Side-chain edits in a nanobody against a Tenacibaculum HTH domain

A leucine near the end of a helix marks the site that this nanobody covers on its target, an HTH crp-type domain-containing protein from an unclassified Tenacibaculum. All structures here are models, and every effect on binding is an estimate that no experiment has tested.

Target sequence: MDKRLFEYLKLYTQKKNTNVIKLSHNELSKEIGTTREVISKILKQFELSGIVKLQFKQIELCKTDAYLE

Starting nanobody: QVQLQESGGGLVQAGGSLRLSCAASGNISNINSYGWYRQAPGKEREFVAGIYNGLKFYADSVKGRFTISRDNAKNTVYLQMNSLKPEDTAVYYCAALDSATGETYWGQGTQVTVSS

Computed backbone of the complex, before any changes:
């Protein structure tokens, strides 16, 4: 699930030519096909490790040179 | 629960190096996210470096000088700090997140002091 979310965020930023995802956790859960709670837990892990910055009504994807396995 | 124990801090001259260690113990099977944070006196705690399933991330202020790594056999995360500056002086904290519960665990911190 975390790999699918990470790839979705990357594709979103590429398509929109931005590093900011203006989607709620609930909206993301619907796009990914899971619950809001699962999305929130994964995003919390991403935030702790620096993959994203969680902001009011948006998510900022930080740049990386590697992929999730 | 989960315990995190930092070590490797100390006093070093500017330009020097230190390696911090964060040993994780307890119920660690769901720990996939680790971070190093630091807090200088009178300042807010700030992100330094993180590792998630092999992906590594760095604050802009430490890129090229610090390296995070993980030894899964030892359940230990490291922060190699090179080219240290007085501005790096802080208490360094290790943090880990349990993916099943969403709980975040913090170590007690280790002091790094960089003298000019």
């Amino acid at each position: 699930m975390d790999k699918r979310l990470f790839e979705y965020l990357k594709l979103y930023t590429q398509k929109k030519n931005t590093n900011v995802i203006k989607l709620s956790h609930n909206e993301l859960s619907k796009e990914i096909g899971t619950t809001r709670e699962v999305i929130s837990k994964i995003l919390k892990q991403f935030e702790l490790s620096g993959i994203v910055k969680l902001q009011f009504k948006q998510i900022e994807l930080c740049k990386t040179d590697a992929y999730l396995e | 629960q989960v315990q995190l124990q930092e070590s490797g801090g100390g006093l070093v001259q500017a330009g020097g190096s230190l390696r911090l260690s964060c040993a994780a113990s307890g119920n660690i099977s769901n720990i996939n996210s680790y971070g190093w944070y630091r807090q200088a006196p009178g300042k807010e705690r700030e992100f330094v470096a993180g590792i998630y399933n092999g992906l590594k991330f760095y604050a802009d202020s430490v890129k090229g000088r610090f390296t995070i790594s993980r030894d899964n056999a030892k359940n230990t995360v490291y922060l190699q700090m090179n080219s240290l500056k007085p501005e790096d002086t802080a208490v360094y904290y290790c943090a880990a997140l349990d993916s099943a519960t969403g709980e975040t665990y913090w170590g007690q911190g280790t002091q790094v002091t960089v003298s000019s």

Residues are numbered sequentially along each chain, without an antibody numbering scheme. The leucine is Leu48, on a target helix that also presents Lys41, Lys44, Gln45, Phe46 and Ser49. The site extends to the following loop and to both ends of the chain. Each variant is built on and compared with the reference, the best design so far, which is initially the starting nanobody.

Variant 1. The edit is Phe57 to Asn in CDR2, where the ring packs against target Gly50, Ile51 and Thr64. The predicted effect is positive, and this variant becomes the reference. Asn57 gives up Ile51 but hydrogen bonds to the backbone of target Gly50. An amide probably suits the exposed backbone of this loop better than a nonpolar ring does.

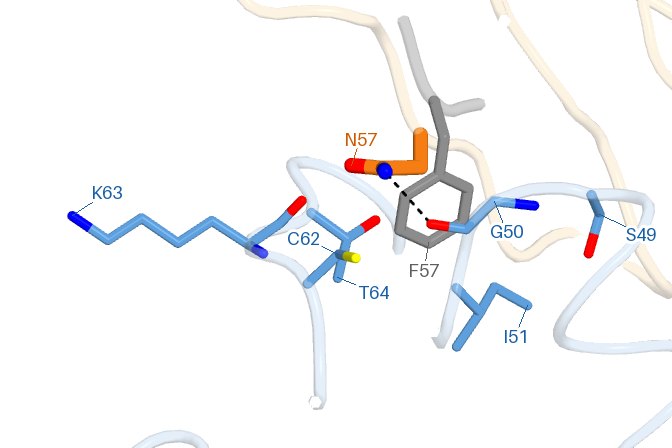
Phe57 to Asn near target Gly50, Ile51 and Thr64, with the old side chain in gray, the new one in orange and target residues in blue. Each close-up shows one of several predicted models, with close polar atoms joined by dashes; some don't hold up in repeat predictions, and the text doesn't count them.

Variant 2. Two CDR1 edits come together, Ser33 to Thr and Gly35 to Val. Ser33 lies against target Gln45 and hydrogen bonds to its backbone, while Gly35 grazes Leu48. The predicted effect is strongly negative, and no reliable binding pose emerges. Both edits add branched bulk facing the helix, so crowding is plausible, but their shares cannot be separated.

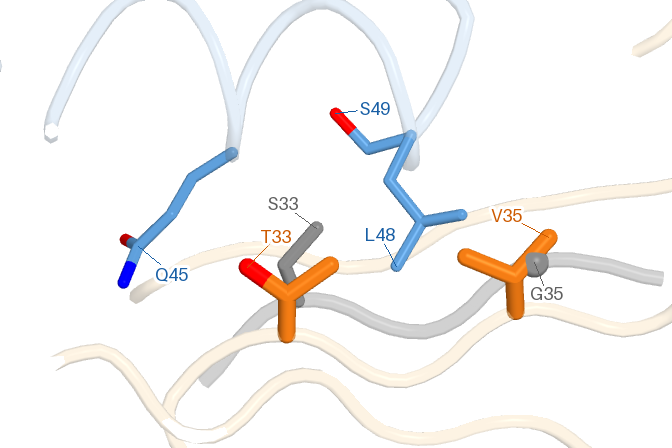
Ser33 to Thr and Gly35 to Val beside target Gln45, Leu48 and Ser49.

Variant 3. This variant combines Gly50 to His in CDR2 with Ala95 to Pro in CDR3. The old residues lightly touch target Ser49 and Leu48, respectively. Together the edits have a large negative predicted effect, leaving the complex without a dependable model. Histidine may lack room, or proline may distort the strand leading into CDR3.

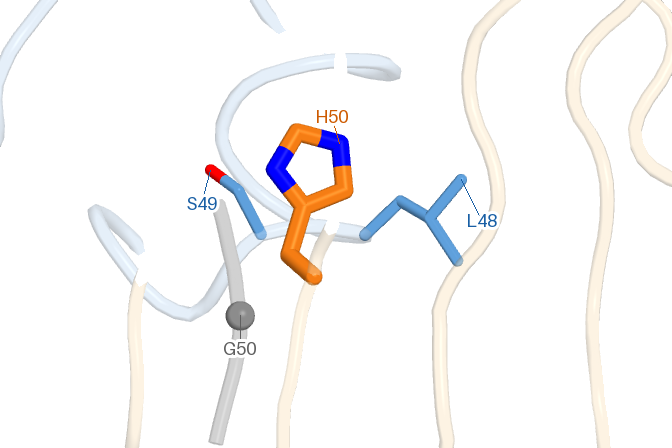
Binder Gly50 to His near target Leu48 and Ser49.

Variant 4. The edit Tyr52 to Gly replaces a CDR2 residue that hydrogen bonds to target Asp2 and packs against Asp2, Gln45, Phe46 and Ile51. The predicted effect is sharply negative, and the nanobody cannot be placed with confidence. The ring appears to be an anchor linking the target's N-terminus to the helix, and glycine leaves that space empty.

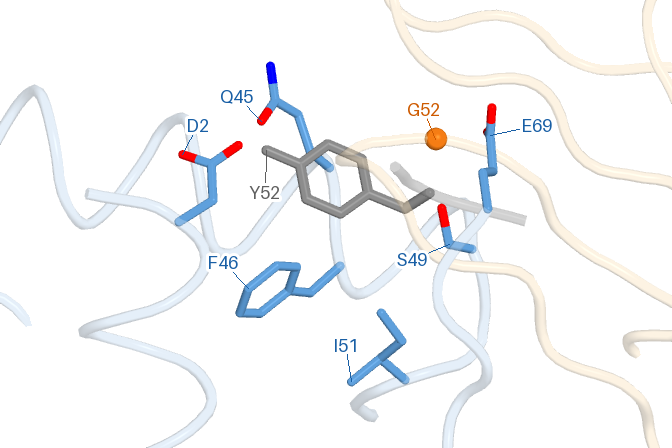
Tyr52 to Gly among target Asp2, Gln45, Phe46 and Ile51.

Variant 5. Binder Gly50 to Leu is paired with Asn53 to Ser. The glycine skims target Ser49, and the asparagine now makes only slight contact with Asp2 and Glu69. Again the predicted effect is strongly negative, with no trustworthy pose. Leucine may hold the helix away from the nanobody, although a contribution from the serine cannot be excluded.

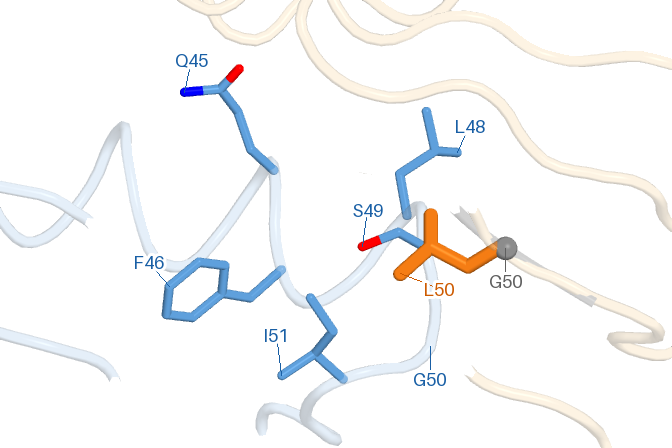
Binder Gly50 to Leu near target Leu48, Ser49 and Gly50, with the variant laid onto the reference pose.

Variant 6. In CDR2, Ile51 to Val shortens a residue with only marginal contact to target Ser49. The predicted effect is neutral, and the edit is not carried forward. Valine touches Ser49 just as lightly. Elsewhere, the backbone of binder Lys56 gains a hydrogen bond to target Lys63, while Asn57 loses contact with Thr64. The missing methyl group seems to matter little to the interface.

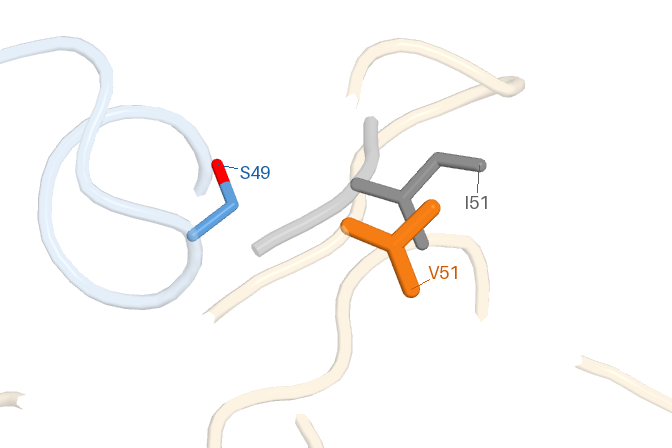
Binder Ile51 to Val beside target Ser49.

Variant 7. Ser33 to Asp changes only the residue whose hydroxyl bonds to the backbone of target Gln45. A large negative effect is predicted. Asp33 packs against Gln45 and Leu48 but lacks the hydrogen bond. A carboxylate cannot donate to a backbone carbonyl as serine can, and burying its charge is probably costly.

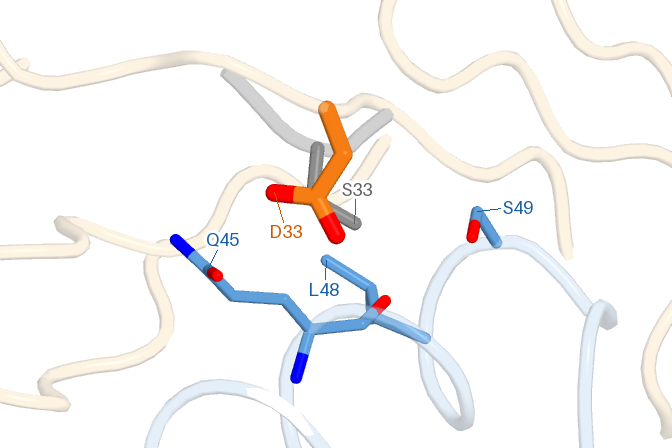
Ser33 to Asp against target Gln45, Leu48 and Ser49.

Variant 8. The edit is Ser99 to Val in CDR3, at a position that brushes target Lys41 and Gln45. The predicted effect is markedly negative. Val99 packs against Gln45, while binder Leu55 loses contact with target Phe6. These modest changes do not explain so large a loss.

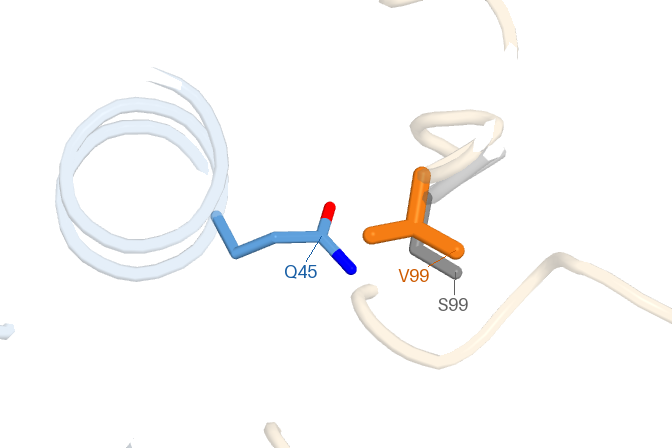
Ser99 to Val next to target Gln45.

Variant 9. Asn53 to Arg lengthens a CDR2 side chain that only just reaches target Asp2 and Glu69. Here the predicted effect is positive, and the variant becomes the reference. Arg53 forms a salt bridge with Asp2 and a hydrogen bond to the backbone of Glu69. Binder Tyr52 gains contact with target Leu68, and Leu55 and the Lys56 backbone engage target Lys63, although Asn57 loses its bond to target Gly50 and its contact with Thr64. A long, positive side chain likely complements the acidic patch where the target's two ends meet.

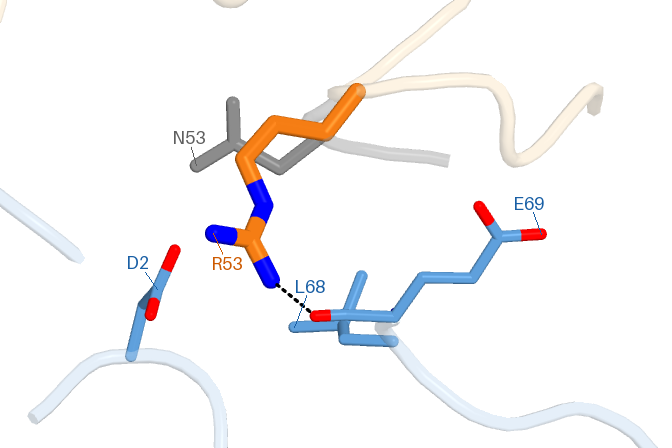
Asn53 to Arg near target Asp2, Leu68 and Glu69.

Variant 10. Binder Gly50 to Tyr puts an aromatic ring where the backbone passes close to target Ser49. The predicted effect is strongly negative, with no credible pose. Because this edit stands alone, it shows that a large side chain here is enough to disrupt the modeled complex, presumably by colliding with the end of the helix.

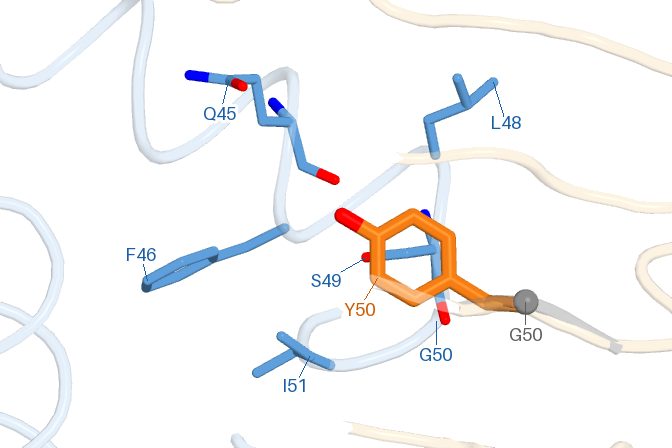
Binder Gly50 to Tyr near target Leu48, Ser49 and Gly50, with the variant superimposed on the reference pose.

Variant 11. Ser33 to Phe exchanges the hydroxyl bonded to the target Gln45 backbone for a ring. The predicted effect is negative by a wide margin. Phe33 rests on Ser49 instead, Tyr52 trades packing against Gln45 for a hydrogen bond to it, and binder Phe47 and Asn57 both leave target Gly50. The ring seems to disturb its neighbors while offering no substitute for serine's bond.

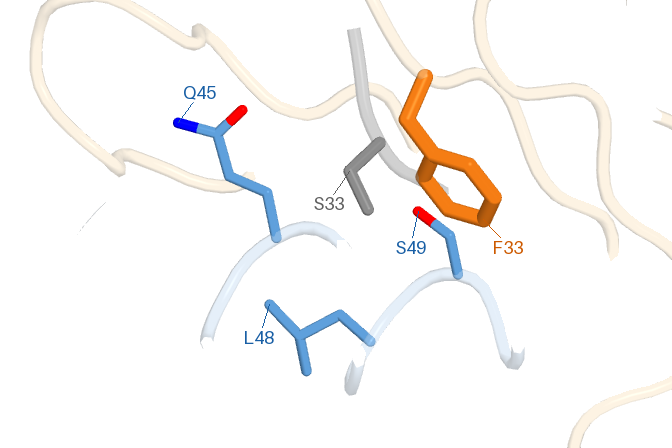
Ser33 to Phe beside target Gln45, Leu48 and Ser49.

Variant 12. Binder Gly50 to Val places a compact, branched side chain at the light contact with target Ser49. This too has a large negative predicted effect. The pose shifts, and Val50 only grazes Gln45, Leu48 and Ser49. Binder Ser33 loses its bond to the Gln45 backbone, and framework Tyr37 loses both its packing on Leu48 and its bond to that backbone. Glycine's sparse contacts probably reflect a gap too narrow for any side chain tried.

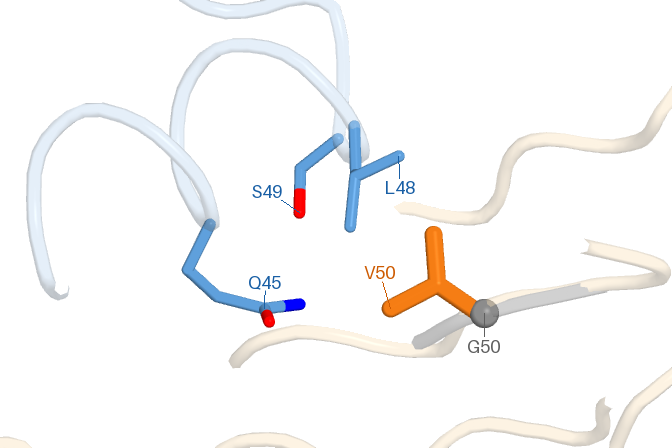
Binder Gly50 to Val near target Gln45, Leu48 and Ser49, with the reference binder laid onto the new pose.

Variant 13. CDR3 receives two edits, Leu97 to Val and Ala100 to Val. Leu97 packs against target Lys44 and Gln45, and the backbone of Ala100 hydrogen bonds to Lys41. The pair has a positive predicted effect, and both edits enter the reference. Val97 keeps the leucine's contacts and adds Leu48, Val100 retains the backbone bond, and binder Thr104 gains a hydrogen bond to Lys44. The loop may sit more snugly on the helix, but neither edit can be credited alone.

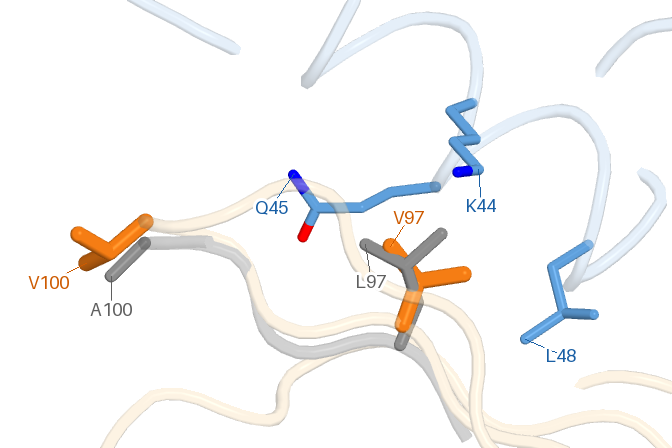
Leu97 to Val and Ala100 to Val with target Lys44, Gln45 and Leu48.

Variant 14. Ser33 to Val accompanies Tyr52 to Arg. The serine bonds to the target Gln45 backbone, and the tyrosine bonds to Asp2 while packing against Gln45, Phe46, Ile51 and Leu68. The predicted effect is strongly negative. Val33 touches Gln45, Leu48 and Ser49 without a hydrogen bond. Arg52 forms a salt bridge with Asp2 but packs only against Ser49, and Tyr37 moves its backbone bond from Leu48 to Glu47. Either the lost hydroxyl at 33 or the lost ring at 52 could be responsible.

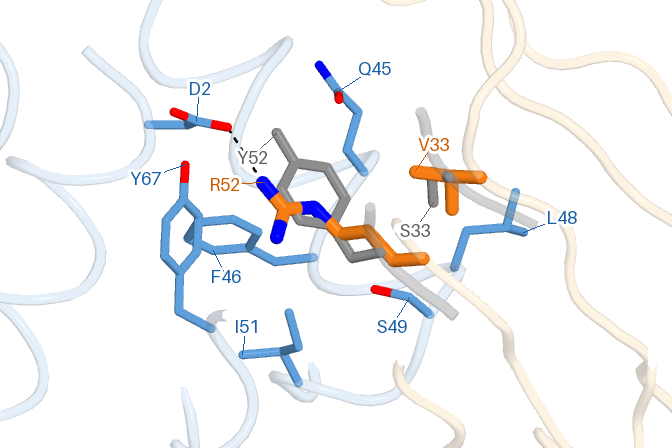
Tyr52 to Arg and Ser33 to Val among target Asp2, Gln45, Phe46, Leu48 and Ser49.

Variant 15. The edit Gly35 to Tyr enlarges a CDR1 position in glancing contact with target Leu48. The predicted effect is heavily negative, and no pose is well supported. As with the valine in variant 2, the side chain probably takes space that Leu48 needs.

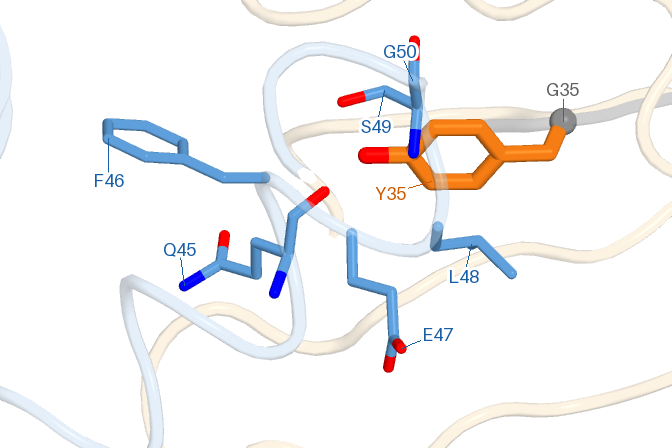
Gly35 to Tyr near target Gln45, Leu48 and Ser49, with the variant laid onto the reference pose.

Variant 16. Ser33 to Arg is combined with Ala96 to Val in CDR3. The serine holds the target Gln45 backbone, and the alanine lies at the edge of Leu48. Their joint predicted effect is large and negative. Arg33 makes a salt bridge with Asp2 and a hydrogen bond to Gln45, though no longer to its backbone, and Val96 remains peripheral. Binder Leu55 leaves target Phe6, and Val97 leaves Lys44. Poorer seating would fit the other results at position 33, but the valine may also contribute.

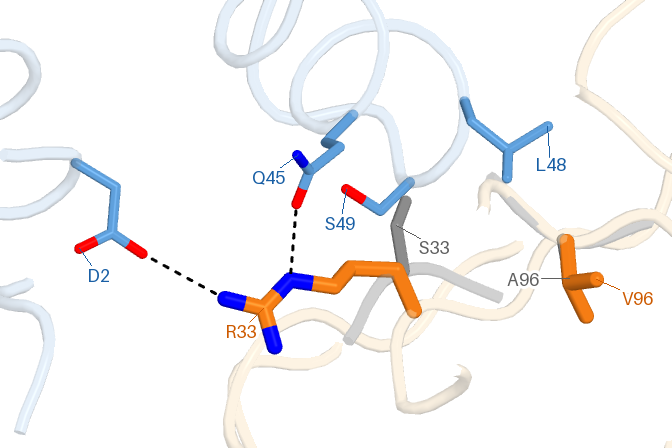
Ser33 to Arg and Ala96 to Val near target Asp2, Gln45 and Leu48.

Variant 17. The edits are Arg53 to Lys and, in CDR3, Glu103 to Phe. Arg53 pairs with target Asp2 but also lies near the like charge of Lys3, and Glu103 hardly reaches Lys44. The predicted effect is neutral, so the reference stands. Lys53 keeps the salt bridge without the close approach to Lys3, and Phe103 stays marginal. Unless the edits offset each other, either basic residue appears to serve at 53.

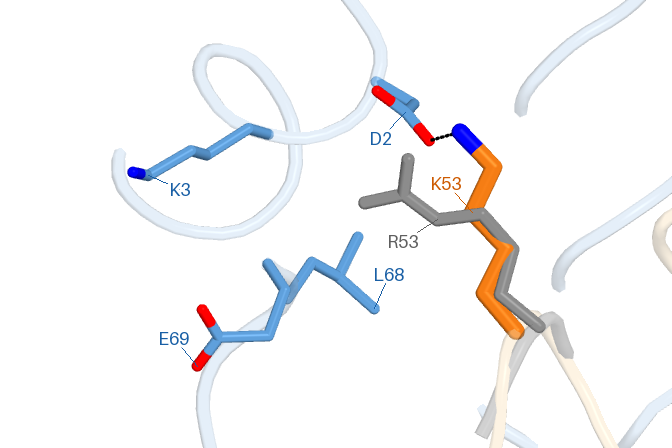
Arg53 to Lys near target Asp2, Lys3 and Glu69.

Variant 18. Arg53 to Thr comes with Ala95 to Val. The arginine forms the salt bridge to target Asp2, and the alanine now packs against Leu48. The predicted effect is negative. Thr53 makes no consistent target contact. Val95 still touches Leu48, as Thr104 now does, but Tyr37 loses its bond to the Leu48 backbone and Leu55 leaves Phe6. Losing the salt bridge is a likely cost, consistent with variant 9, and crowding by valine may add to it.

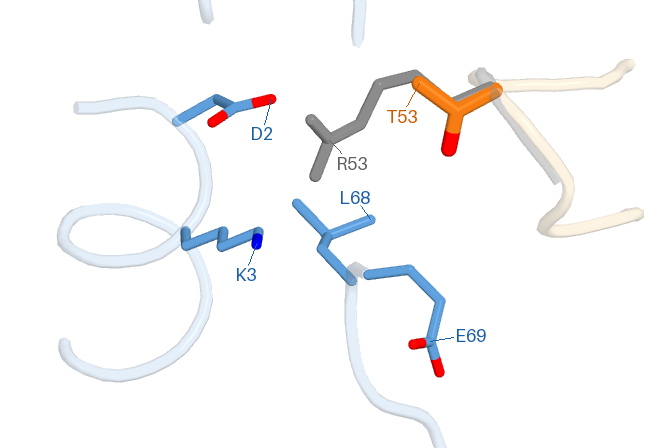
Arg53 to Thr near target Asp2, Lys3 and Glu69.

Variant 19. Tyr52 to Arg, now alone, replaces the ring set among target Asp2, Gln45, Phe46, Ile51 and Leu68. The predicted effect is strongly negative. Arg52 forms a salt bridge with Asp2, hydrogen bonds to Gln45 and touches Phe46, but loses Ile51 and Leu68. Binder Ser33 also loses its backbone bond to Gln45. Together with the glycine result, this suggests that the position needs broad packing that a charge pair cannot replace.

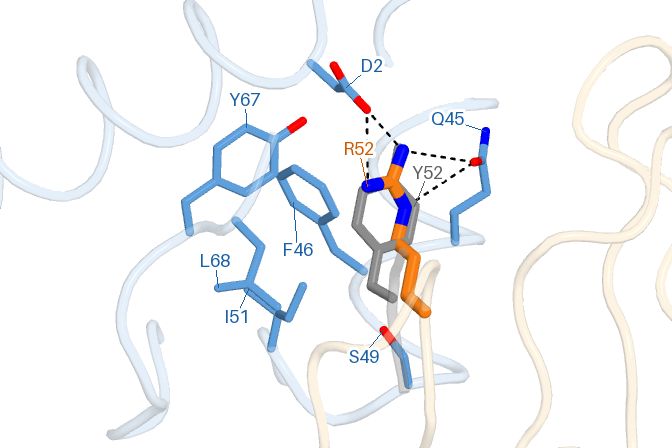
Tyr52 to Arg among target Asp2, Gln45, Phe46, Ile51 and Leu68.

The best design is variant 13, which carries Phe57 to Asn, Asn53 to Arg, Leu97 to Val and Ala100 to Val. Its interface is modeled with confidence, and it is predicted to be far better than the start.

Final nanobody: QVQLQESGGGLVQAGGSLRLSCAASGNISNINSYGWYRQAPGKEREFVAGIYRGLKNYADSVKGRFTISRDNAKNTVYLQMNSLKPEDTAVYYCAAVDSVTGETYWGQGTQVTVSS

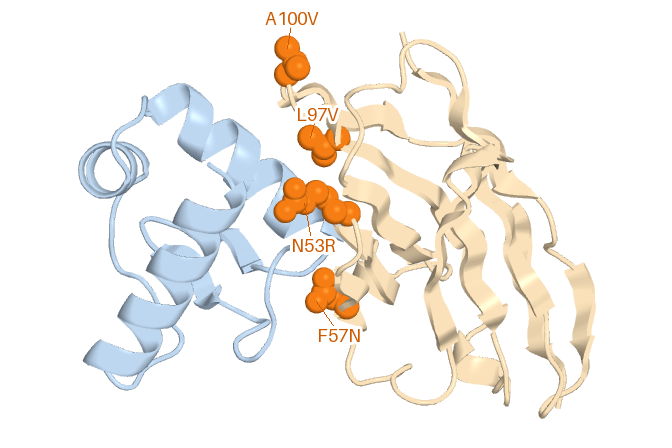
The final complex, with the target in pale blue, the binder in pale orange and side chains that differ from the start as orange spheres.

Against this target, the predictions favor a binder that lets the helix lie close. That means glycine at binder positions 35 and 50, and a small hydrogen-bond donor, Ser33, at the Gln45 backbone. Framework Tyr37 and Phe47, never edited, hold target Leu48, Ser49 and Gly50. In CDR3, compact Ala95 and Val97 pack around Leu48, while the Val100 and Gly102 backbones and Thr104 bond to Lys41 and Lys44.

In CDR2, the predictions favor aromatic Tyr52 against target Phe46, Ile51 and Leu68, with Leu55 packing nearby, and a long basic residue at 53 for Asp2. They also favor polar Asn57, which in the final model bonds to the target Ser49 backbone. They disfavor added bulk at binder positions 33, 35 and 50, charge at 33, valine at 99, and any loss of the ring at 52, even in exchange for a salt bridge.